The target is an Imm26 family immunity protein from Tessaracoccus caeni. Its binding site spans a helix, several loops and parts of nearby strands, mixing hydrophobic patches with charged side chains.

Target sequence: MGDWFAVPLWGDAGWAVGVVARGRGAVVVGYFFGPPRTEVPRLEDVAGYRPEDAVLSGAFGFLGFKGGSWRILGRLPDWDPVLWPMPRFFRDEPITGRVFESFYSEKSPRRFLGERRVSSEEAKGGASDGLMGAEYVEIKLAKLLGVESAGGASR

The starting binder is a helical miniprotein of 86 residues: MTKEEVLEELQRFIKLALKEFKENNPELSEEVIEKIEKAAIEFAKELMEKSSEKLDPEKVLEYLNNQQKRALILVDEEEEEEEEED

Here is the predicted structure of the unmutated complex.
């Protein structure tokens, strides 16, 4: 928890940053930020981000055993998990139009506590309720940050 | 791109994503991985049939991501039940 890291943006489009808010091992929960950067940022460069600044949040598989392309930057000394809540997780059913919020334990972010139906308005800005892979995050961040590679179909 | 070409590209992405998922979670059986793959492909086909012209690949990938998370939740619940009953 509280580890900051750099994420390569798909297509050699630079770097974004993220932070682990919850979890350990194979499933962690966190937040990802712009702006896109041309070089790997230093730990000092991540000061001042807040959860509401994130462009993407959610659960993801930990890390770059796929060649170590993600870079761990470290922990800021003032890390406080109270200031970094669990994101709200939402799942839509595009065929039916239903939207659900899923609840997870703060202590065990993989422990499902239940779900309730919500409006699509309530789901705005929330995290997708799923487990993101490393390549998915790299592609998604490049798109969200406006640096998506020109000239090709999606990978 | 045609709908068939979009679906073919999605199937390739689904396979790559599930390869990563299994590498990060080696305790999962190949049967679980194949079930998720099949479910994601069937979801993509259903979305193509019931949506108008264009398949939105992101909706399929969000479904895949959800199915992966659910598989891990189910494994955790089974482990917790075994521990509590013992």
């Amino acid at each position: 928890m509280g580890d900051w890291f750099a994420v390569p943006l798909w297509g050699d489009a630079g770097w974004a940053v993220g932070v682990v808010a919850r979890g350990r091992g194979a499933v962690v929960v966190g937040y990802f930020f712009g702006p896109p950067r041309t070089e790997v940022p230093r730990l000092e460069d991540v000061a001042g981000y807040r959860p509401e600044d994130a462009v993407l949040s959610g659960a993801f598989g930990f890390l770059g055993f796929k060649g170590g392309s993600w870079r761990i930057l470290g922990r800021l000394p003032d890390w406080d998990p109270v200031l970094w809540p669990m994101p709200r997780f939402f799942r839509d059913e595009p065929i039916t139009g239903r939207v659900f919020e899923s609840f997870y334990s703060e202590k065990s972010p993989r422990r499902f506590l239940g779900e309730r139906r919500v409006s699509s308005e309530e789901a705005k800005g929330g995290a997708s309720d799923g487990l993101m892979g490393a390549e998915y995050v790299e592609i998604k961040l490049a798109k969200l940050l406006g640096v998506e590679s020109a000239g090709g179909a999606s990978r | 791109m045609t709908k068939e070409e979009v679906l073919e590209e999605l199937q390739r992405f689904i396979k790559l994503a599930l390869k990563e998922f299994k590498e990060n979670n080696p305790e999962l059986s190949e049967e679980v991985i194949e079930k998720i793959e099949k479910a994601a492909i069937e979801f993509a086909k259903e979305l193509m049939e019931k949506s108008s012209e264009k398949l939105d690949p992101e909706k399929v990938l969000e479904y895949l991501n959800n199915q992966q998370k659910r598989a891990l939740i189910l494994v955790d619940e089974e482990e917790e039940e075994e521990e509590e009953e013992d």

The structures and binding effects described here are plausible, but all are computed and none is measured. Each design adds mutations to the current lead, initially the starting binder, and is compared with it.

If the binder is given I41L, it is predicted to bind far worse. Ile41, in its second helix, has no stable contact with the target, yet the variant cannot be placed reliably. Interface contacts do not explain this; the binder's own packing may be disturbed.

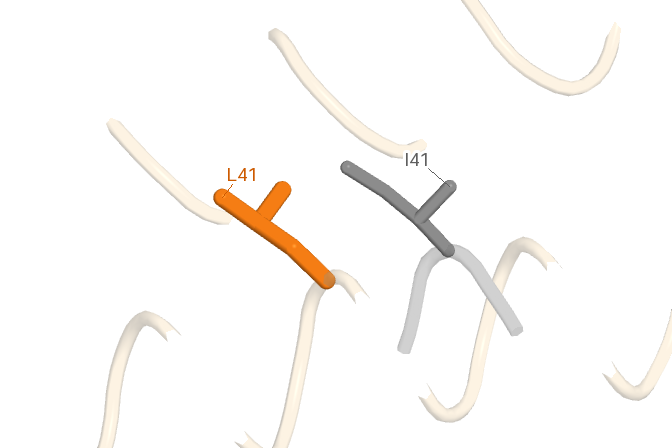
The I41L site, with the old side chain gray and the new one orange; target residues, blue in these close-ups, are too distant to appear. Each close-up shows one of several predicted models, with close polar atoms joined by dashes; the text goes by what most predictions agree on, which may be fewer bonds.

The sequence containing E9Y/F13Y/E20D is expected to bind much more loosely. In the binder's first helix, Glu9 only grazes the target and Phe13 makes no lasting contact, but Glu20 rests on target Gly133 and Ala134, hydrogen-bonding to the latter's backbone. Aspartate may be too short for this, although no dependable complex emerges and any of the mutations could be responsible.

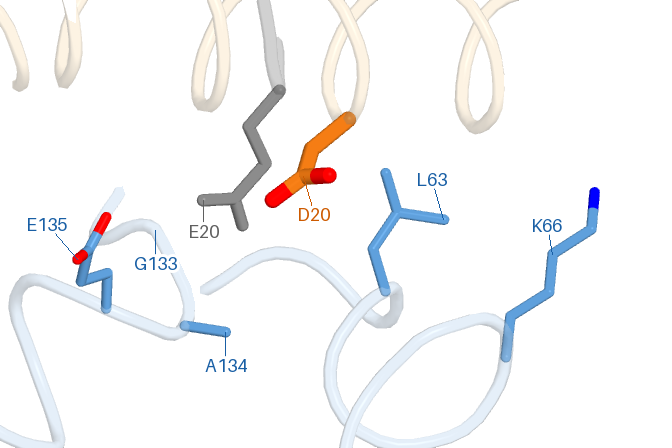
E20D near target Gly133, Ala134 and Glu135.

The R70W variant is predicted to associate far less readily than the current lead. Arg70, in the binder's third helix, forms a salt bridge with target Glu115 while lying near the like-charged Arg91. Tryptophan removes the repulsion, but the binding geometry becomes uncertain, perhaps because a bulky ring suits this charged patch poorly.

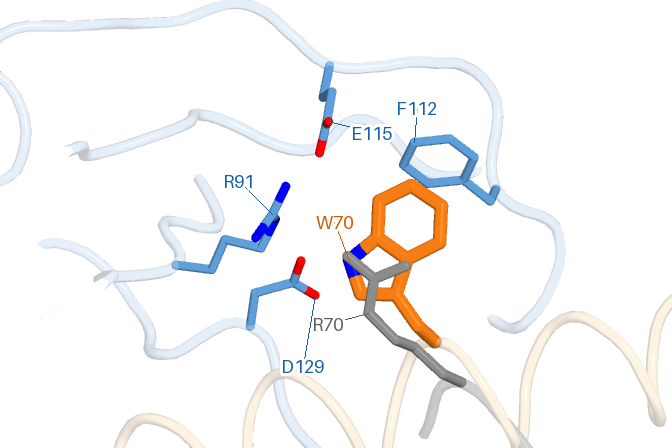
R70W among target Arg91, Phe112, Glu115 and Asp129.

If E20Q/F43Y/L47H is introduced, modelled binding weakens greatly. Gln20 loses the contacts that glutamate makes with target Gly133 and Ala134. In the second helix, Tyr43 still lies against target Pro94, but the more polar His47 gives up leucine's contact with that proline, as does the binder's unchanged Lys59. Either region could account for the decline.

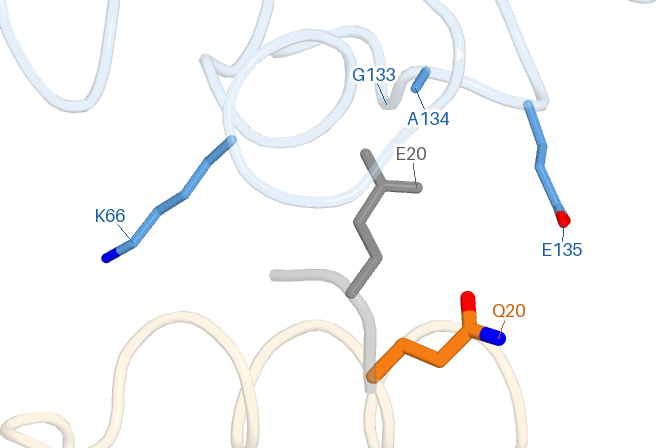
E20Q beside target Gly133, Ala134 and Glu135.

Applied to this binder, E9L/E20S/E62D is predicted to be highly detrimental, leaving its placement unresolved. Glu9 is peripheral, and aspartate at position 62 retains the charge that sits near target Asp92. Serine probably cannot span the distance from position 20 to the target's Ala134 backbone, but its effect is not isolated.

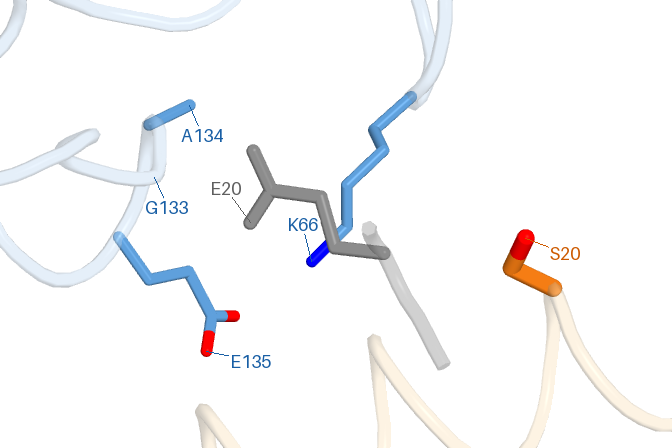
E20S, overlaid on the earlier design's pose, near target Gly133, Ala134 and Glu135.

For E58L, the computed verdict is destabilizing for binding. Glu58, in the third helix, hydrogen-bonds to target Tyr136 and pairs with Lys140. Leucine trades these polar interactions for hydrophobic contact with Tyr136 and Ile139. Elsewhere, binder Glu27 and Glu62 gain contacts, while Leu47 and Lys59 lose theirs around target Pro94. The gains apparently fall short of the losses.

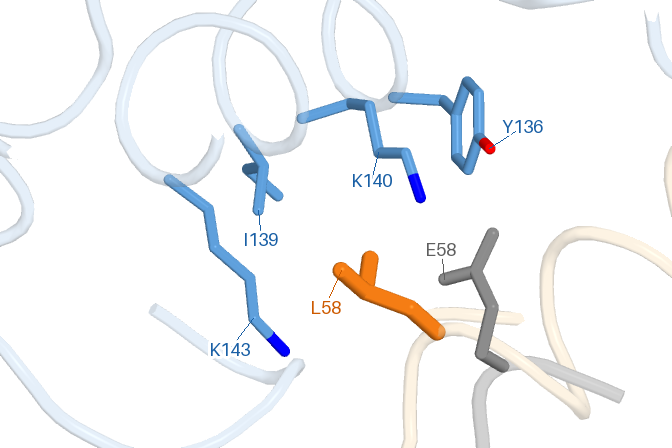
E58L facing target Tyr136, Ile139, Lys140 and Lys143.

Given K69Y, the binder is expected to hold the target far less well. Lys69, in the third helix, lies against target Tyr104 and Gly130 and forms a salt bridge with Asp129. Tyrosine offers neither the charge nor the flexibility, which may be why no convincing bound arrangement is found.

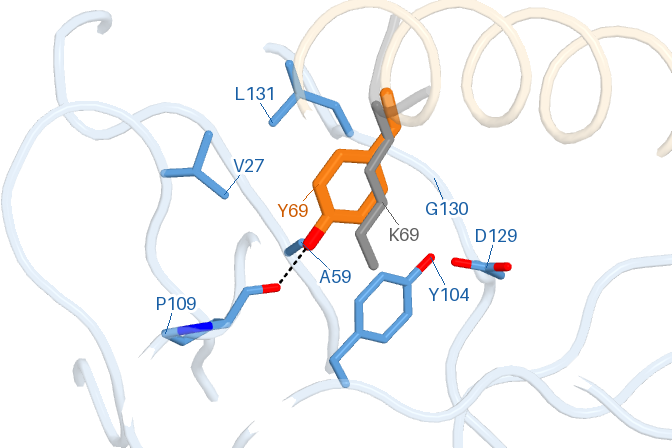
K69Y among target Tyr104, Pro109, Asp129 and Gly130.

The sequence containing N66R/K69Q/D76Y is predicted to bind much more loosely, with no well-defined complex. These third-helix mutations replace the asparagine that hydrogen-bonds to the backbone of target Asp129, the lysine that pairs with its side chain, and the aspartate that pairs with target Arg110. Their individual costs cannot be separated.

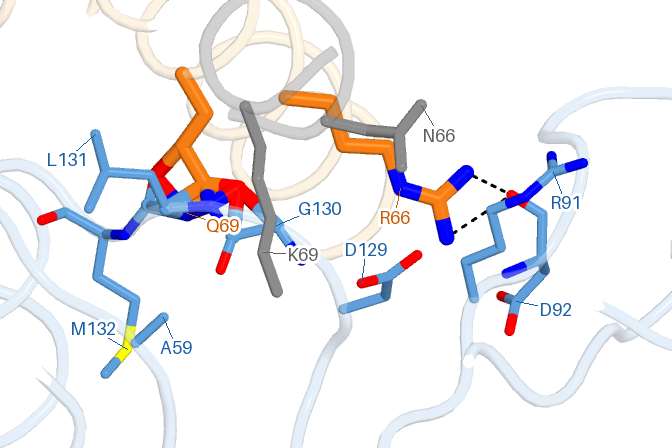
K69Q and N66R near target Arg91, Asp129, Gly130 and Leu131.

The N66G variant is modelled as associating far less readily, and its position on the target is unclear. Glycine has no side chain to reach the backbone of target Asp129, and it also tends to destabilize helices. Either effect could matter here.

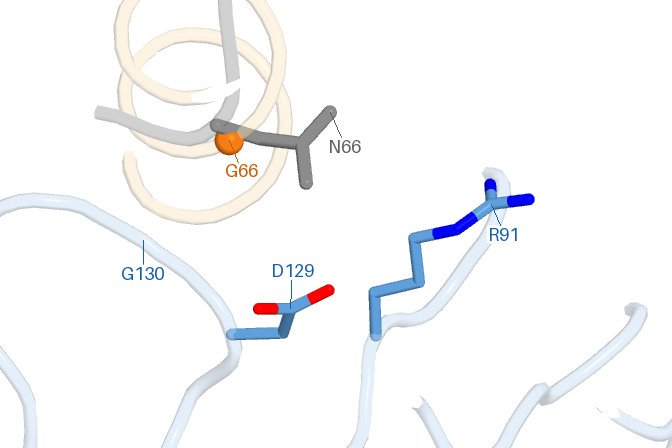
N66G beside target Arg91, Asp129 and Gly130.

If L16N/E23S/K69R is introduced, predicted binding improves. Arg69 preserves lysine's contacts with target Tyr104, Gly130 and Asp129, and adds a hydrogen bond to the Pro109 backbone. Positions 16 and 23, in the first helix, begin without stable contacts, and afterward only Asn16 brushes target Glu135. Binder Phe13 now meets Glu135, and Glu27 and Glu58 pair with target Arg110 and Lys143, respectively, while second-helix contacts with Pro94 and Ile95 recede. Arginine's longer reach is an attractive explanation, though it is not tested alone. This design becomes the current lead.

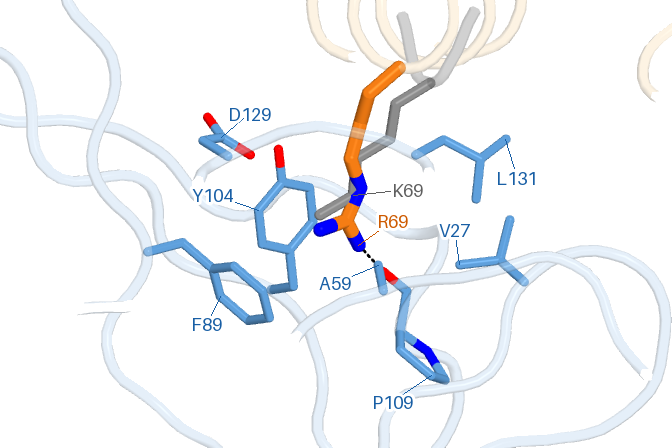
K69R among target Tyr104, Pro109, Asp129 and Leu131.

Applied to the new lead, E58K is predicted to be severely detrimental. Glu58 pairs with target Lys140 and Lys143, so reversing its charge presumably turns attraction into repulsion. The variant has no trustworthy bound structure.

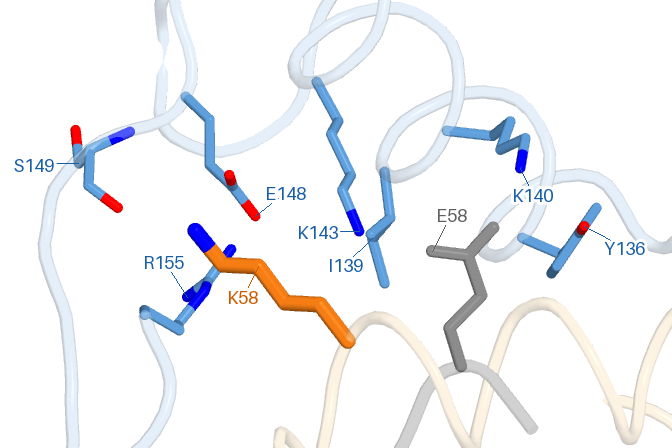
E58K, overlaid on the earlier design's pose, near target Tyr136, Lys140 and Lys143.

For E27W, the computed verdict is roughly neutral. This binder loop position loses its salt bridge with target Arg110, and tryptophan finds no lasting partner. The binder shifts, restoring contacts with target Pro94 and Asp92 while its Glu62 leaves Tyr136. The bridge seems dispensable, perhaps through this compensation, but the mutation is not kept.

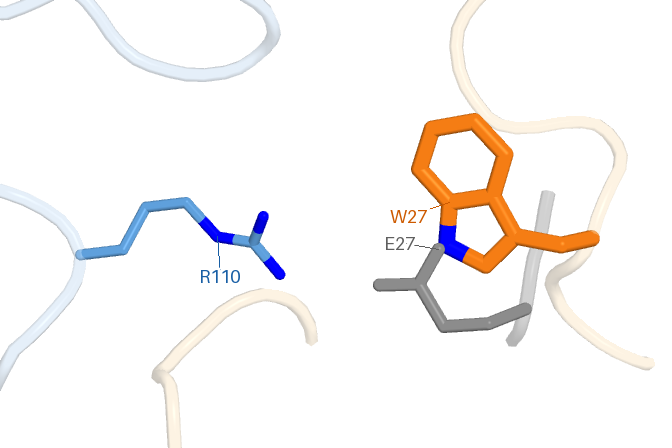
E27W near target Arg110.

If the binder is given D76I, it is expected to bind far worse. Isoleucine still touches target Arg110 but cannot form aspartate's salt bridge, and a new contact between binder Arg69 and target Phe89 does not rescue it. Charge pairing appears to matter much more here than at position 27.

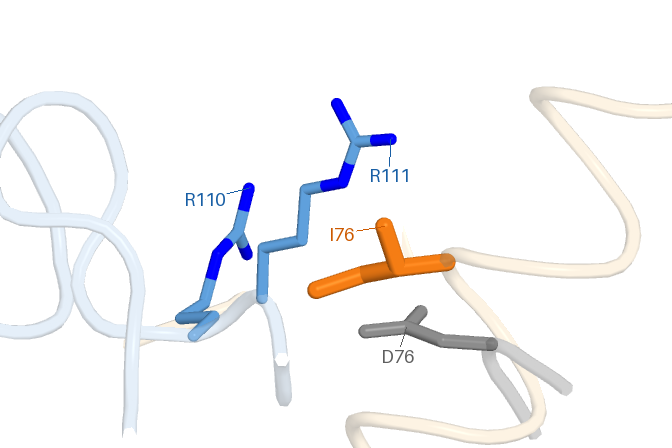
D76I beside target Arg110 and Arg111.

The sequence containing M1A is predicted to bind about as tightly as the current lead. The terminal methionine only skims target Ala153, so alanine has little to lose. Binder Phe43 regains target Pro94 while Glu62 leaves Tyr136, and the lead is unchanged.

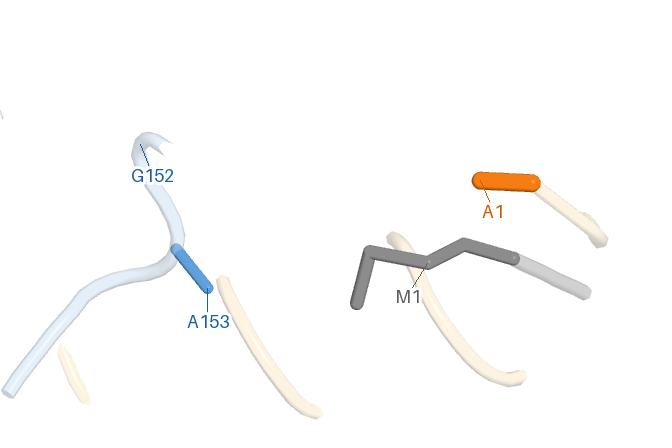
M1A near target Gly152 and Ala153.

The E58I variant is predicted to associate more readily. Isoleucine gives up the salt bridges with target Lys140 and Lys143 but nestles against Tyr136, Ile139 and Lys140, whose long side chain offers a nonpolar surface. Binder Arg12 gains a salt bridge with target Glu135 and Arg69 a hydrogen bond to Tyr104, although Ile73 loses contact with that tyrosine. Hydrophobicity alone cannot explain the result, given the earlier leucine. Isoleucine's branching may fit better, but the two are tried in different leads. E58I is carried forward.

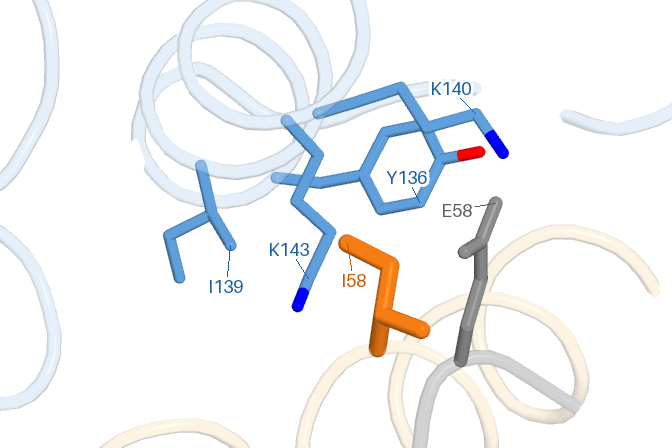
E58I facing target Tyr136, Ile139, Lys140 and Lys143.

If E20Y/R70N/L72D is introduced, modelled binding weakens sharply and no reliable pose remains. Tyrosine replaces the glutamate bonded to the target's Ala134 backbone, and aspartate replaces a third-helix leucine resting on target Arg110. Asn70 removes a like charge near target Arg91, but any benefit is hidden in the combination.

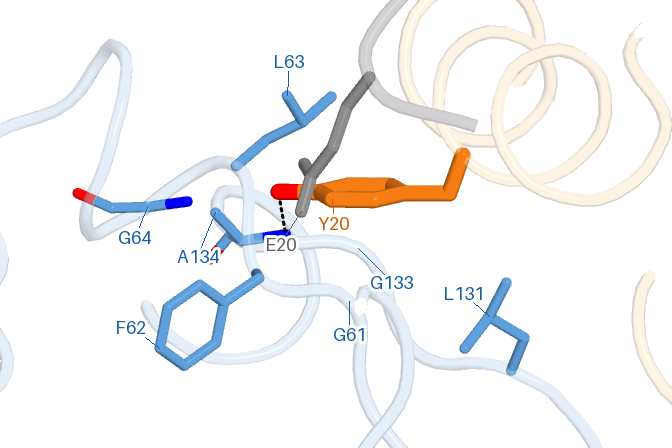
E20Y near target Leu63, Leu131, Gly133 and Ala134.

Applied to the current lead, N25V is predicted to be about neutral. Asn25, in a binder loop, hydrogen-bonds to target Arg110, whereas valine only grazes Arg110 and Ala26. Binder Gln68 also loses its packing against target Leu131. Neither contact seems essential, and the mutation is not adopted.

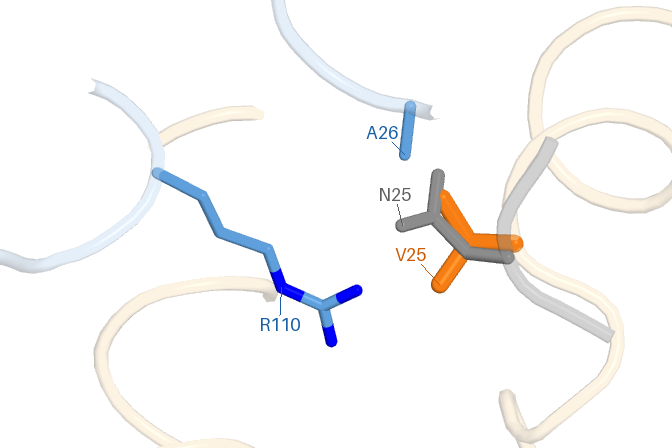
N25V beside target Ala26 and Arg110.

For N25V/K54G/Q68K, the computed verdict is again roughly neutral. Val25 behaves as before, and loop position 54 has no stable target contact as lysine or glycine. Lys68, like glutamine, both lies against target Leu131 and hydrogen-bonds to its backbone, suggesting that either long donor can serve. Binder Asn24 gains a hydrogen bond to the backbone of target Ala26, but the lead stands.

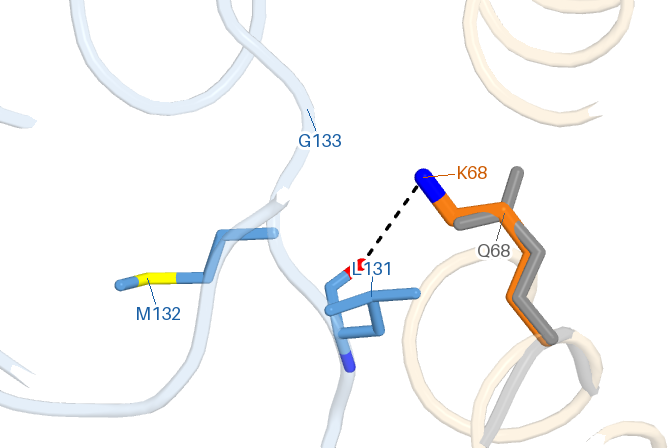
Q68K beside target Leu131, Met132 and Gly133.

The best design overall carries L16N/E23S/E58I/K69R. It is predicted to bind better than the starting binder, with a confidently modelled interface.

Final sequence: MTKEEVLEELQRFIKNALKEFKSNNPELSEEVIEKIEKAAIEFAKELMEKSSEKLDPIKVLEYLNNQQRRALILVDEEEEEEEEED

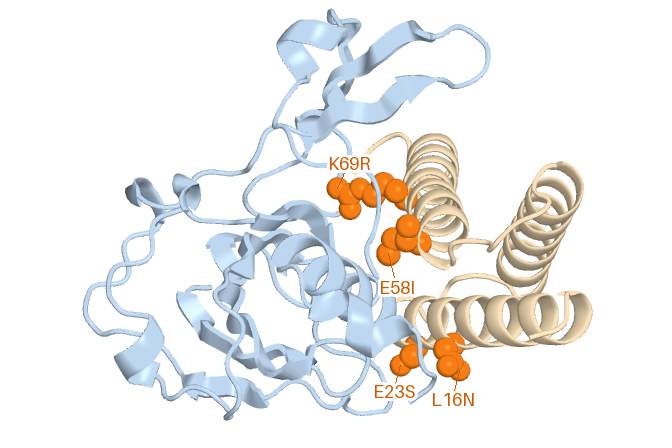
The final complex, with the target pale blue, the binder pale orange and side chains that differ from the start as orange spheres.

For this target, the predictions favor an interface carried by the binder's third helix and supported by its first. Ile58 and Leu61 cover target Tyr136, with Ile58 extending to Ile139 and Lys140. Asn65 and a long donor at position 68 engage the target's Leu131 backbone. Position 69 appears to need a long, positive side chain, with arginine reaching target Tyr104 and Pro109, and position 76 an acid to pair with Arg110. In the first helix, Phe13 and Phe21 supply aromatic packing and Arg12 pairs with target Glu135. Glu20 is worth retaining, although its replacements all come with other mutations.

The predictions disfavor lysine at position 58, and leucine there at least in the starting binder. They also argue against glycine at 66, aromatic rings at 69 or 70, loss of the acid at 76, and even the conservative I41L away from the interface. Positions 1, 25, 27 and 54 appear more tolerant, though the mutations tried there bring no predicted gain.